# Antibody substitutions against a winged helix-turn-helix protein

The target is a winged helix-turn-helix domain-containing protein from Actinomycetes, and the sequence here may be just one domain of it. The site centers on the N-terminal helix and neighboring loops.

Target sequence: MALTATEARLLALLAESPEHVFSRDEILGAVFSSDDALSSVDTYVHYIRRKASPEIIETVRGRGYRAGSSA

Starting antibody Fv: VH: EVQLVQSGAEVKKPGESLKISCKGSGYTFTDHFIGWVRQMPGKGLEWMGDIIPDISKTTYSEKFKVQVTISADKSISTAYLQWSSLKASDTAMYYCARAQIFIFRGLLVLMAYWGQGTLVTVSS VL: DIVMTQTPLSLSVTPGQPASISCRSSQSLESGRFVRYLHWYLQKPGQSPQLLIYKTSDRASGVPDRFSGSGSGTDFTLKISRVEAEDVGVYYCSQMSVFSATFGQGTKVEIK

Computed backbone of the complex, before any changes:
């Protein structure tokens, strides 16, 4: 399954620190430009889950995202 | 077919600015990283950094972070490597390469497509 | 950063004889949630680097089966079962991730 560069960078960010819960602001700063909306983070998480599996990224309610169980 | 075509050789003096280019074709330019690799005369390959053109997000090797600027113009499928003030030590061959990413028991990152290189010569 | 160290740095080989190049990473490429992958490139005289082996052992399109790659963790090997004149050049191992790439110093292979 081929990812776009942005999708791959988002997933790799989470996977490099699998125990860290990344806030949307942290993801936005690391993966996207500071000009992009926070909703871009959620959109790309959705794209990755559609291409791979729902379990590849874990939502931590009220905090953000981290690497999930699928890899 | 995937092609990366780089701008022509440059002969410059110390202190001059320079911007070299890498134009991608045969694929969706905004879906892939473009990386830059330096090869000093008689030396090996050194990754300098890359860019995600879709979002203009750059990553730099620590060694090169303050020495060059990587940018892209996605409207013309072109990535750039730029110096504000060249030094004699910048004399090298510079390659661009496209990275492709796959999910395969993790992230397989692969630079399979390379430009022809741009020779930059900086001398007094 | 992950440092990739190649040995030897230079190889002079009689045509038809085997050659072996070692590549060692400063840390395991298999650590963490995602495995990092080891690739081999060949740069023939006057040419851009070209992909030779990817994912440790998979040959790129058009690469003859006399080339093979193996290894895991920190230790990787490229073997040429019978060196031919067209195999002359500099061989680089590389690890790549979305955050960085590093290359070995290169191994120059020449015919004697």
């Amino acid at each position: 399954m081929a990812l776009t560069a942005t999708e791959a960078r988002l997933l790799a960010l989470l996977a490099e620190s699998p125990e860290h819960v990344f806030s949307r602001d942290e993801i936005l700063g690391a993966v996207f430009s500071s000009d992009d909306a926070l909703s871009s983070v959620d959109t790309y998480v959705h794209y990755i889950r559609r291409k791979a599996s729902p379990e590849i990224i874990e939502t931590v309610r009220g905090r953000g995202y981290r690497a999930g169980s699928s890899a | 077919e995937v092609q990366l075509v780089q701008s022509g050789a440059e002969v410059k003096k110390p202190g001059e600015s320079l911007k070299i280019s890498c134009k991608g074709s045969g694929y969706t330019f905004t879906d892939h990283f473009i990386g830059w690799v330096r090869q000093m005369p008689g030396k090996g390959l050194e990754w300098m950094g890359d860019i995600i053109p879709d979002i203009s997000k750059t990553t730099y090797s620590e060694k090169f972070k303050v020495q060059v600027t990587i940018s892209a113009d996605k409207s013309i499928s072109t990535a750039y490597l730029q110096w504000s003030s060249l030094k004699a030590s910048d004399t090298a061959m510079y390659y661009c390469a496209r990275a492709q990413i796959f999910i395969f028991r993790g992230l397989l990152v692969l630079m399979a497509y390379w430009g022809q290189g741009t020779l930059v010569t900086v001398s007094s | 950063d992950i440092v990739m160290t190649q040995t030897p740095l230079s190889l002079s080989v009689t045509p038809g004889q085997p050659a072996s190049i070692s590549c060692r990473s400063s840390q395991s490429l298999e650590s963490g949630r995602f495995v990092r992958y080891l690739h081999w490139y060949l740069q023939k005289p006057g040419q851009s680097p070209q992909l030779l082996i990817y994912k440790t052992s998979d040959r790129a399109s058009g690469v003859p089966d006399r080339f093979s790659g193996s290894g895991s963790g920190t230790d990787f090997t490229l073997k040429i079962s019978r060196v031919e004149a067209e195999d002359v050049g500099v061989y680089y191992c590389s690890q790549m991730s979305v955050f960085s790439a590093t290359f070995g110093q290169g191994t120059k292979v020449e015919i004697k």

The structures and binding outcomes below are all predictions, with no experimental measurements behind them. Each variant is compared with the reference, the best design so far. Antibody residues are marked VH or VL, and unmarked residues belong to the target. Numbering is sequential along each chain.

## 1. VH Arg105Trp

VH Arg105Trp seems to diminish predicted affinity. The arginine, in CDR-H3, makes no consistent contact with the target, and the tryptophan variant cannot be placed reliably, so contacts do not explain the loss.

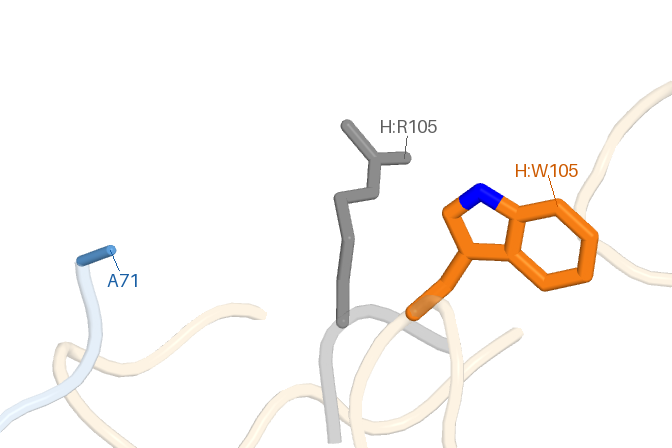
VH Arg105Trp near target Ala71, with the old side chain gray, the new one orange and the target blue. Here and below, any dashes link polar atoms that lie close in one sampled model; the text follows the consensus of the predictions, so the two can differ.

## 2. VH Asp31Glu

With VH Asp31Glu, modelled binding worsens. The CDR-H1 aspartate rests against Thr4 and forms a backbone-to-backbone hydrogen bond with Ala5. Glutamate keeps the charge but may be too long for this spot, although its placement is uncertain.

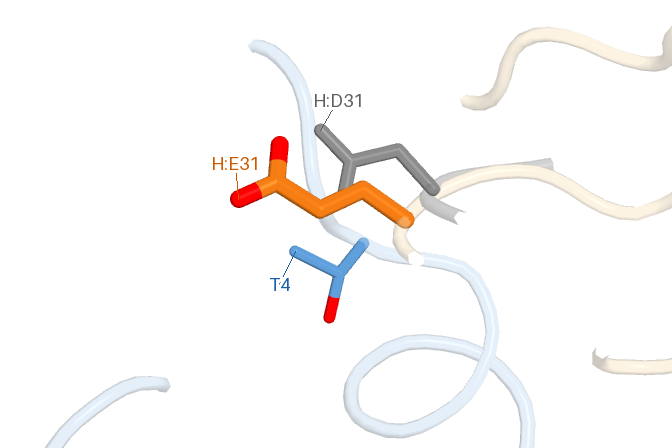
VH Asp31Glu beside target Thr4.

## 3. VH Phe33Tyr

For VH Phe33Tyr, predicted affinity is essentially flat. Either CDR-H1 ring lies against Ala5, so the hydroxyl appears to add little. Elsewhere, VH Ile103 gains contact with Met1, but the reference is unchanged.

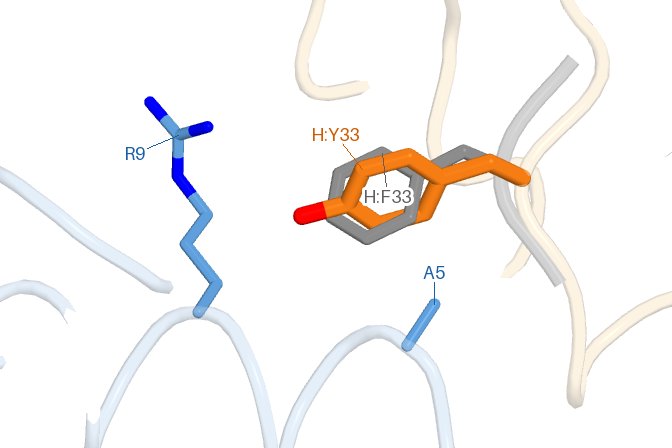
VH Phe33Tyr with target Ala5 and Arg9.

## 4. VL Phe34Tyr

The VL Phe34Tyr variant's computed affinity is maintained. In CDR-L1, phenylalanine touches Leu11 and Ala15, while tyrosine keeps only Ala15. VH Ile103 again picks up Met1. The more polar ring seems tolerated, but is not carried forward.

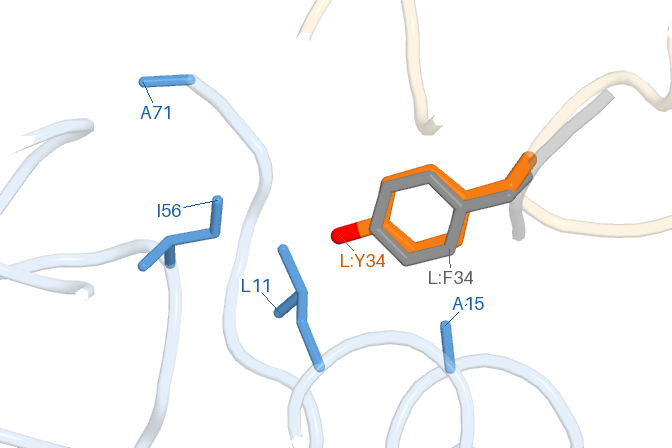
VL Phe34Tyr with target Leu11, Ala15 and Ile56.

## 5. VH Ile103Trp

VH Ile103Trp seems to leave predicted affinity intact. This CDR-H3 position keeps its backbone hydrogen bond to Met1 and its packing against Leu3 and Ala52, and the larger ring also reaches Leu11 and Ile56. The added contact brings no evident benefit, and isoleucine stays.

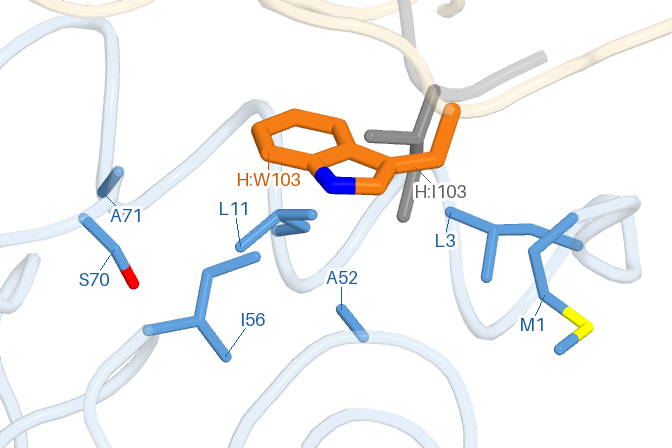
VH Ile103Trp among target Met1, Leu3, Leu11, Ala52 and Ile56.

## 6. VL Arg33Leu

With VL Arg33Leu, predicted binding worsens. The CDR-L1 arginine lies against Ala15 and Ala67 and hydrogen-bonds to the Gly68 backbone. A leucine side chain cannot form that bond, which may matter, but the variant's structure is too uncertain to tell.

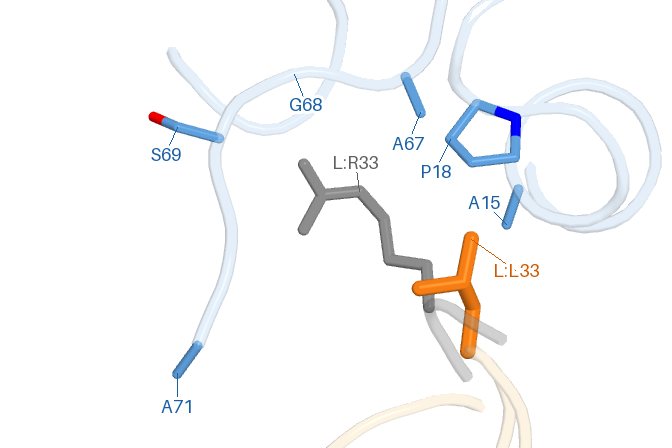
VL Arg33Leu near target Ala15, Pro18, Ala67 and Gly68.

## 7. VH Ile101Val

For VH Ile101Val, predicted affinity is sharply up. Both residues touch Ala8 and pair their backbone with that of Leu3, so the contacts do not explain the gain. Valine is one carbon smaller and perhaps lets CDR-H3 settle more comfortably against the helix. This variant becomes the reference.

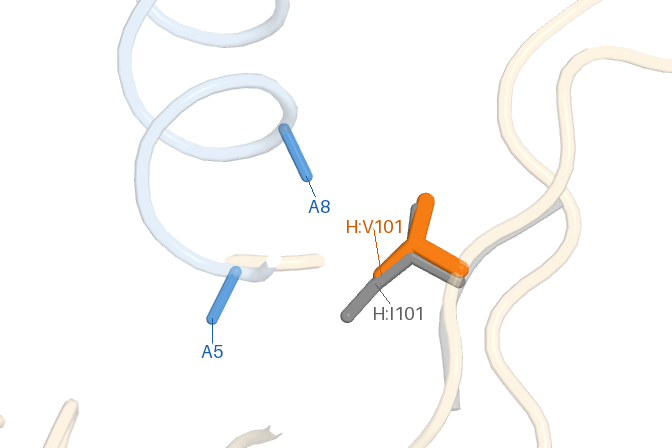
VH Ile101Val beside target Ala5 and Ala8.

## 8. VH Phe33Tyr on the new reference

The VH Phe33Tyr variant's computed affinity decreases. The ring still meets Ala5, but VH Lys57 loses its hydrogen bond to the Gly29 backbone, which may or may not be the cause. The same substitution is neutral in variant 3, so its effect appears to depend on the surrounding sequence.

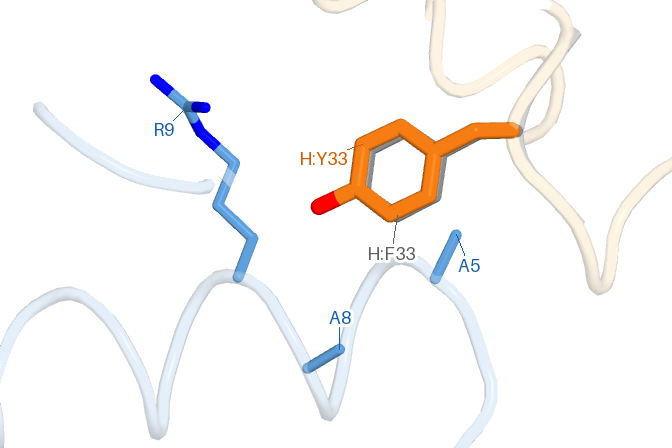
VH Phe33Tyr with target Ala5, Ala8 and Arg9.

## 9. VH Phe102Tyr

VH Phe102Tyr seems to preserve predicted affinity. Both CDR-H3 rings cover Met1 and Ala2, and phenylalanine stays. The bond from VH Lys57 to Gly29 disappears here too, suggesting that its loss alone does not account for variant 8.

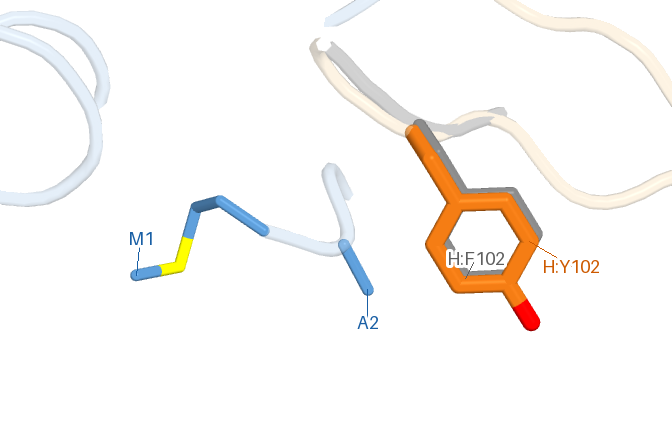
VH Phe102Tyr beside target Met1 and Ala2.

## 10. VL Arg33Tyr

With VL Arg33Tyr, modelled binding improves. In the current reference, arginine touches Ala15, Glu16 and Pro18 and hydrogen-bonds to the Glu16 backbone. Tyrosine keeps Ala15 and Pro18, reaches Ala67 and Ser70, and bonds to the Gly68 backbone instead. VL Phe99 also gains contact with Leu13.

A broad ring with a polar tip can both pack and hydrogen-bond, which may be why it fares better than leucine. The substitution joins VH Ile101Val in the reference.

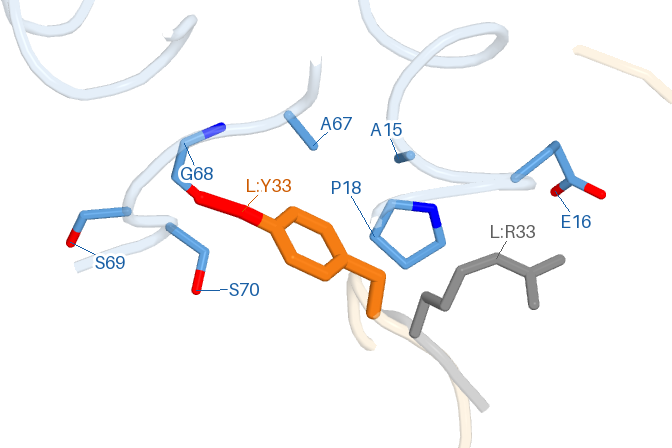
VL Arg33Tyr among target Ala15, Glu16, Pro18, Ala67, Gly68 and Ser70.

## 11. VH Ile103Phe

For VH Ile103Phe, predicted affinity is about level. Phenylalanine retains the backbone bond to Met1 and contact with Leu3 and Ala52, while trading packing against Met1 for Leu11 and Ile56. As with tryptophan, this nonpolar patch seems to accept extra bulk without rewarding it. Isoleucine stays.

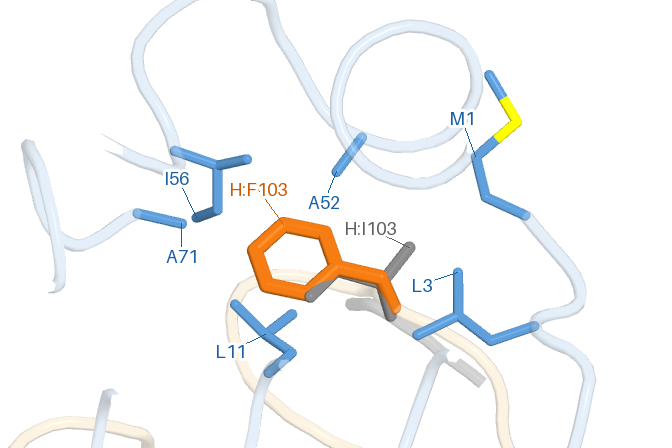
VH Ile103Phe among target Met1, Leu3, Leu11, Ala52 and Ile56.

## 12. VH His32Val

The VH His32Val variant's computed affinity decreases. Both side chains only graze Ala5, so direct contacts offer no explanation. Histidine might instead support the shape of CDR-H1, whose neighboring residues engage the target.

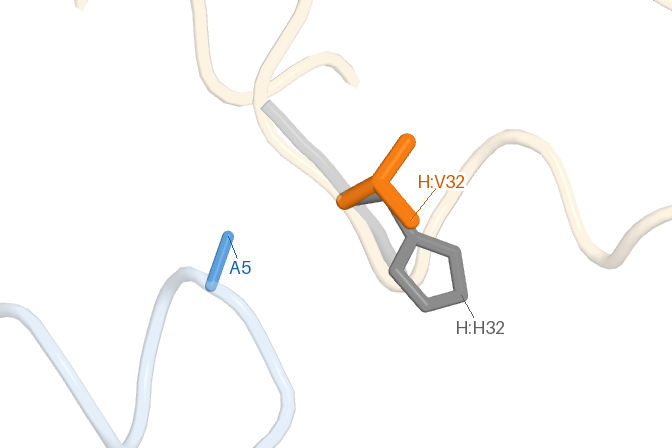
VH His32Val near target Ala5.

## 13. VL Val98Glu

VL Val98Glu seems to weaken predicted binding. The CDR-L3 valine nestles against Ala8, Arg9 and Ala12, whereas glutamate finds no lasting contact. VL Phe99 also loses Leu13, and VH Lys57 parts from Arg9. Despite the nearby arginine, this alanine-rich helix face probably suits a small nonpolar group better than a carboxylate.

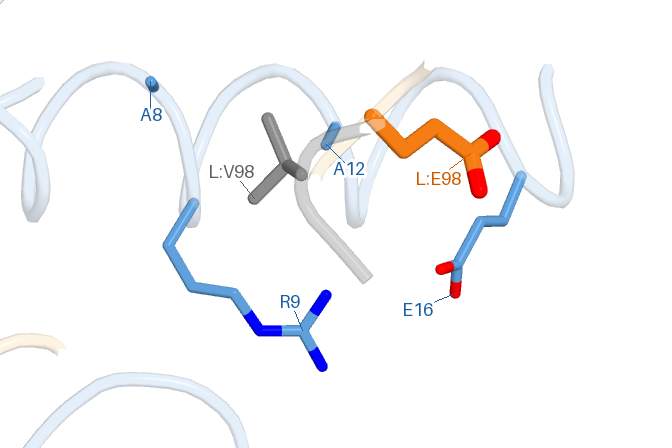
VL Val98Glu with target Ala8, Arg9, Ala12 and Glu16.

## 14. VL Phe99His

With VL Phe99His, modelled binding worsens greatly. The CDR-L3 phenylalanine spans Arg9, Ala12, Leu13 and Glu16. Histidine hydrogen-bonds to Glu16 but packs only against Arg9. Elsewhere, Arg9 gains contact with VH Phe33 and loses it with VH Lys57. The new bond apparently cannot replace broad hydrophobic coverage of the helix.

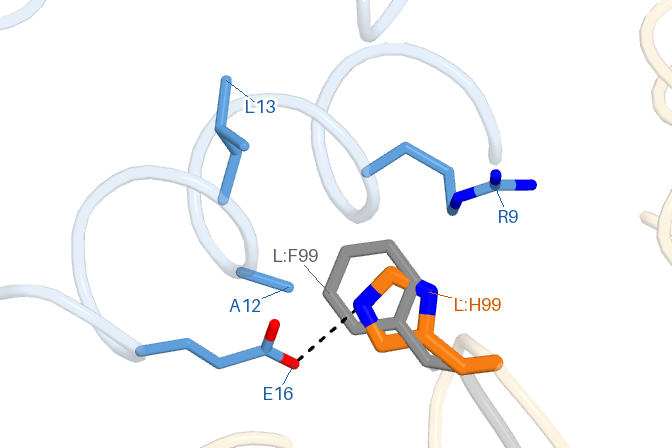
VL Phe99His with target Arg9, Ala12, Leu13 and Glu16.

## 15. VL Phe34Asp

For VL Phe34Asp, predicted affinity is down. Aspartate gives up the ring's contacts with Leu11 and Ala15, and VL Tyr33 loses its bond to Gly68, although VH Leu107 now reaches Leu11. Since tyrosine is tolerated here, the likely problem is swapping a ring for a short, charged group beside nonpolar residues.

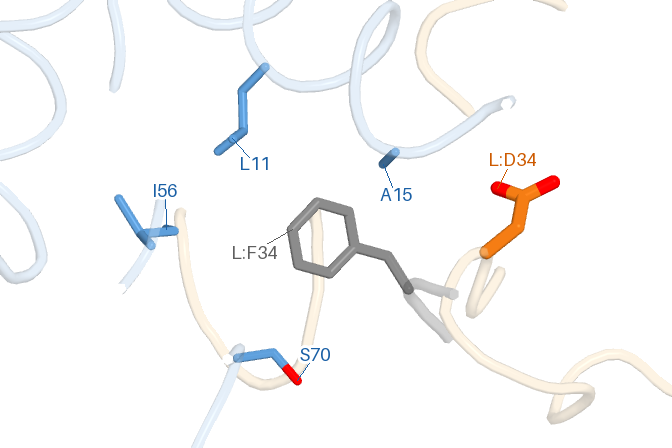
VL Phe34Asp near target Leu11, Ala15 and Ile56.

## 16. VH Lys57Glu

The VH Lys57Glu variant's computed affinity falls steeply. In the reference, this CDR-H2 lysine lies against Arg9 despite their like charges. Glutamate forms a salt bridge with Arg9, and VH Ile55 gains packing against Val31. These changes look favorable and do not explain the loss, so an apparent charge match is no guarantee of a better design.

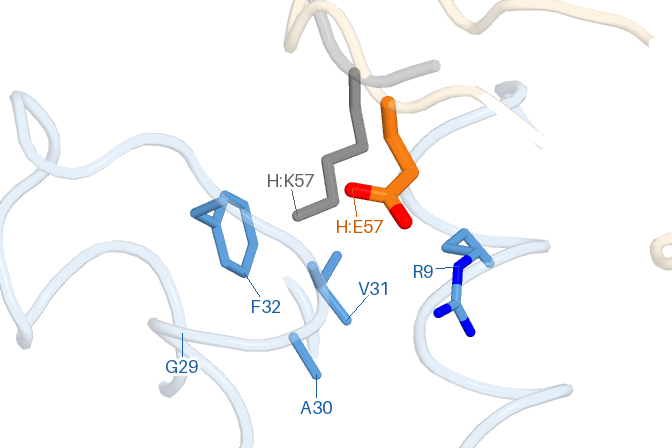
VH Lys57Glu with target Arg9, Gly29, Ala30 and Val31.

## 17. VH Ile55Thr

VH Ile55Thr seems to enhance predicted affinity. The CDR-H2 isoleucine merely brushes Thr6, Val31 and Phe32, while threonine sits against Val31 and Phe32 and hydrogen-bonds to the Val31 backbone. Its smaller size and hydroxyl plausibly suit this backbone edge.

Nearby changes may contribute: VH Asp50 forms a salt bridge with Arg9, VH Phe33 gains Ala8 and Arg9, and VH Lys57 no longer crowds Arg9. The substitution is carried into the reference.

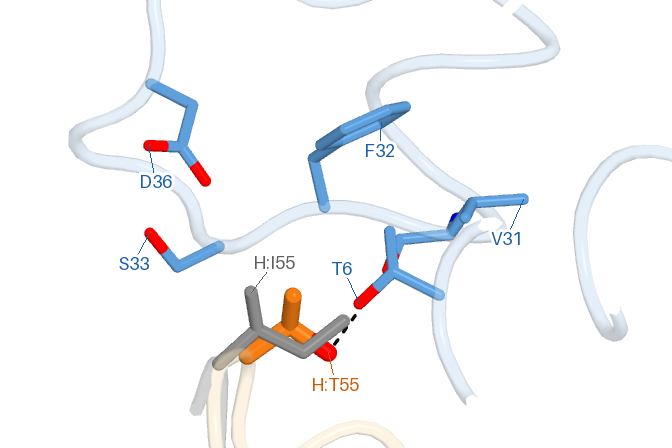
VH Ile55Thr near target Thr6, Val31 and Phe32.

## 18. VH Thr58Lys

With VH Thr58Lys, modelled binding holds. Either CDR-H2 residue makes only glancing contact with Arg9. The VH Asp50 salt bridge and the VH Phe33 contacts with Ala8 and Arg9 disappear, suggesting that they are dispensable. Threonine stays.

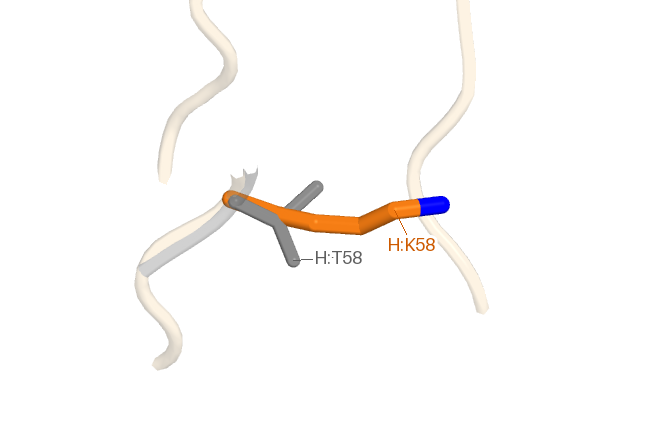
VH Thr58Lys, with no target residue close enough to be drawn.

## What the predictions favor

The best design is variant 17, which combines VH Ile55Thr/Ile101Val with VL Arg33Tyr. Its predicted binding is far better than that of the start, and its interface is modelled with confidence.

Final antibody Fv: VH: EVQLVQSGAEVKKPGESLKISCKGSGYTFTDHFIGWVRQMPGKGLEWMGDIIPDTSKTTYSEKFKVQVTISADKSISTAYLQWSSLKASDTAMYYCARAQVFIFRGLLVLMAYWGQGTLVTVSS VL: DIVMTQTPLSLSVTPGQPASISCRSSQSLESGYFVRYLHWYLQKPGQSPQLLIYKTSDRASGVPDRFSGSGSGTDFTLKISRVEAEDVGVYYCSQMSVFSATFGQGTKVEIK

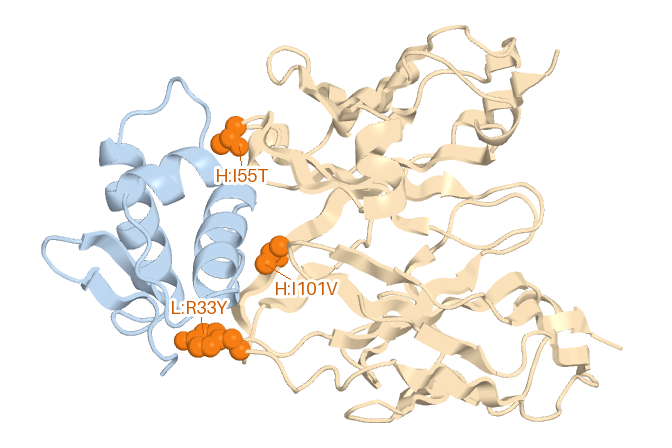
The final complex, with the target pale blue, the antibody pale orange and side chains that differ from the start as orange spheres.

Along the target's first helix, the predictions favor nonpolar side chains: compact VH Val101 and VL Val98 near Ala8, VL Phe99 stretching from Arg9 to Glu16, and an aromatic ring at VL 34 beside Ala15. Backbone hydrogen bonds from VH Asp31, VH Val101 and VH Ile103 hold the N-terminal stretch, with VH 103 accepting larger hydrophobic residues too.

At the edges, they favor side chains that both pack and hydrogen-bond to the target's backbone: VL Tyr33 at Gly68 and VH Thr55 at Val31. VH Lys57, which bonds to Gly29 in the final model, is worth keeping.

They argue most strongly against histidine at VL 99 and glutamate at VH 57, even though each makes a new polar contact. They also disfavor acidic residues at VL 34 and VL 98, leucine at VL 33, glutamate at VH 31 and, with VH Val101 present, tyrosine at VH 33. Even positions with little direct contact, such as VH His32 and VH Arg105, should not be assumed free to change.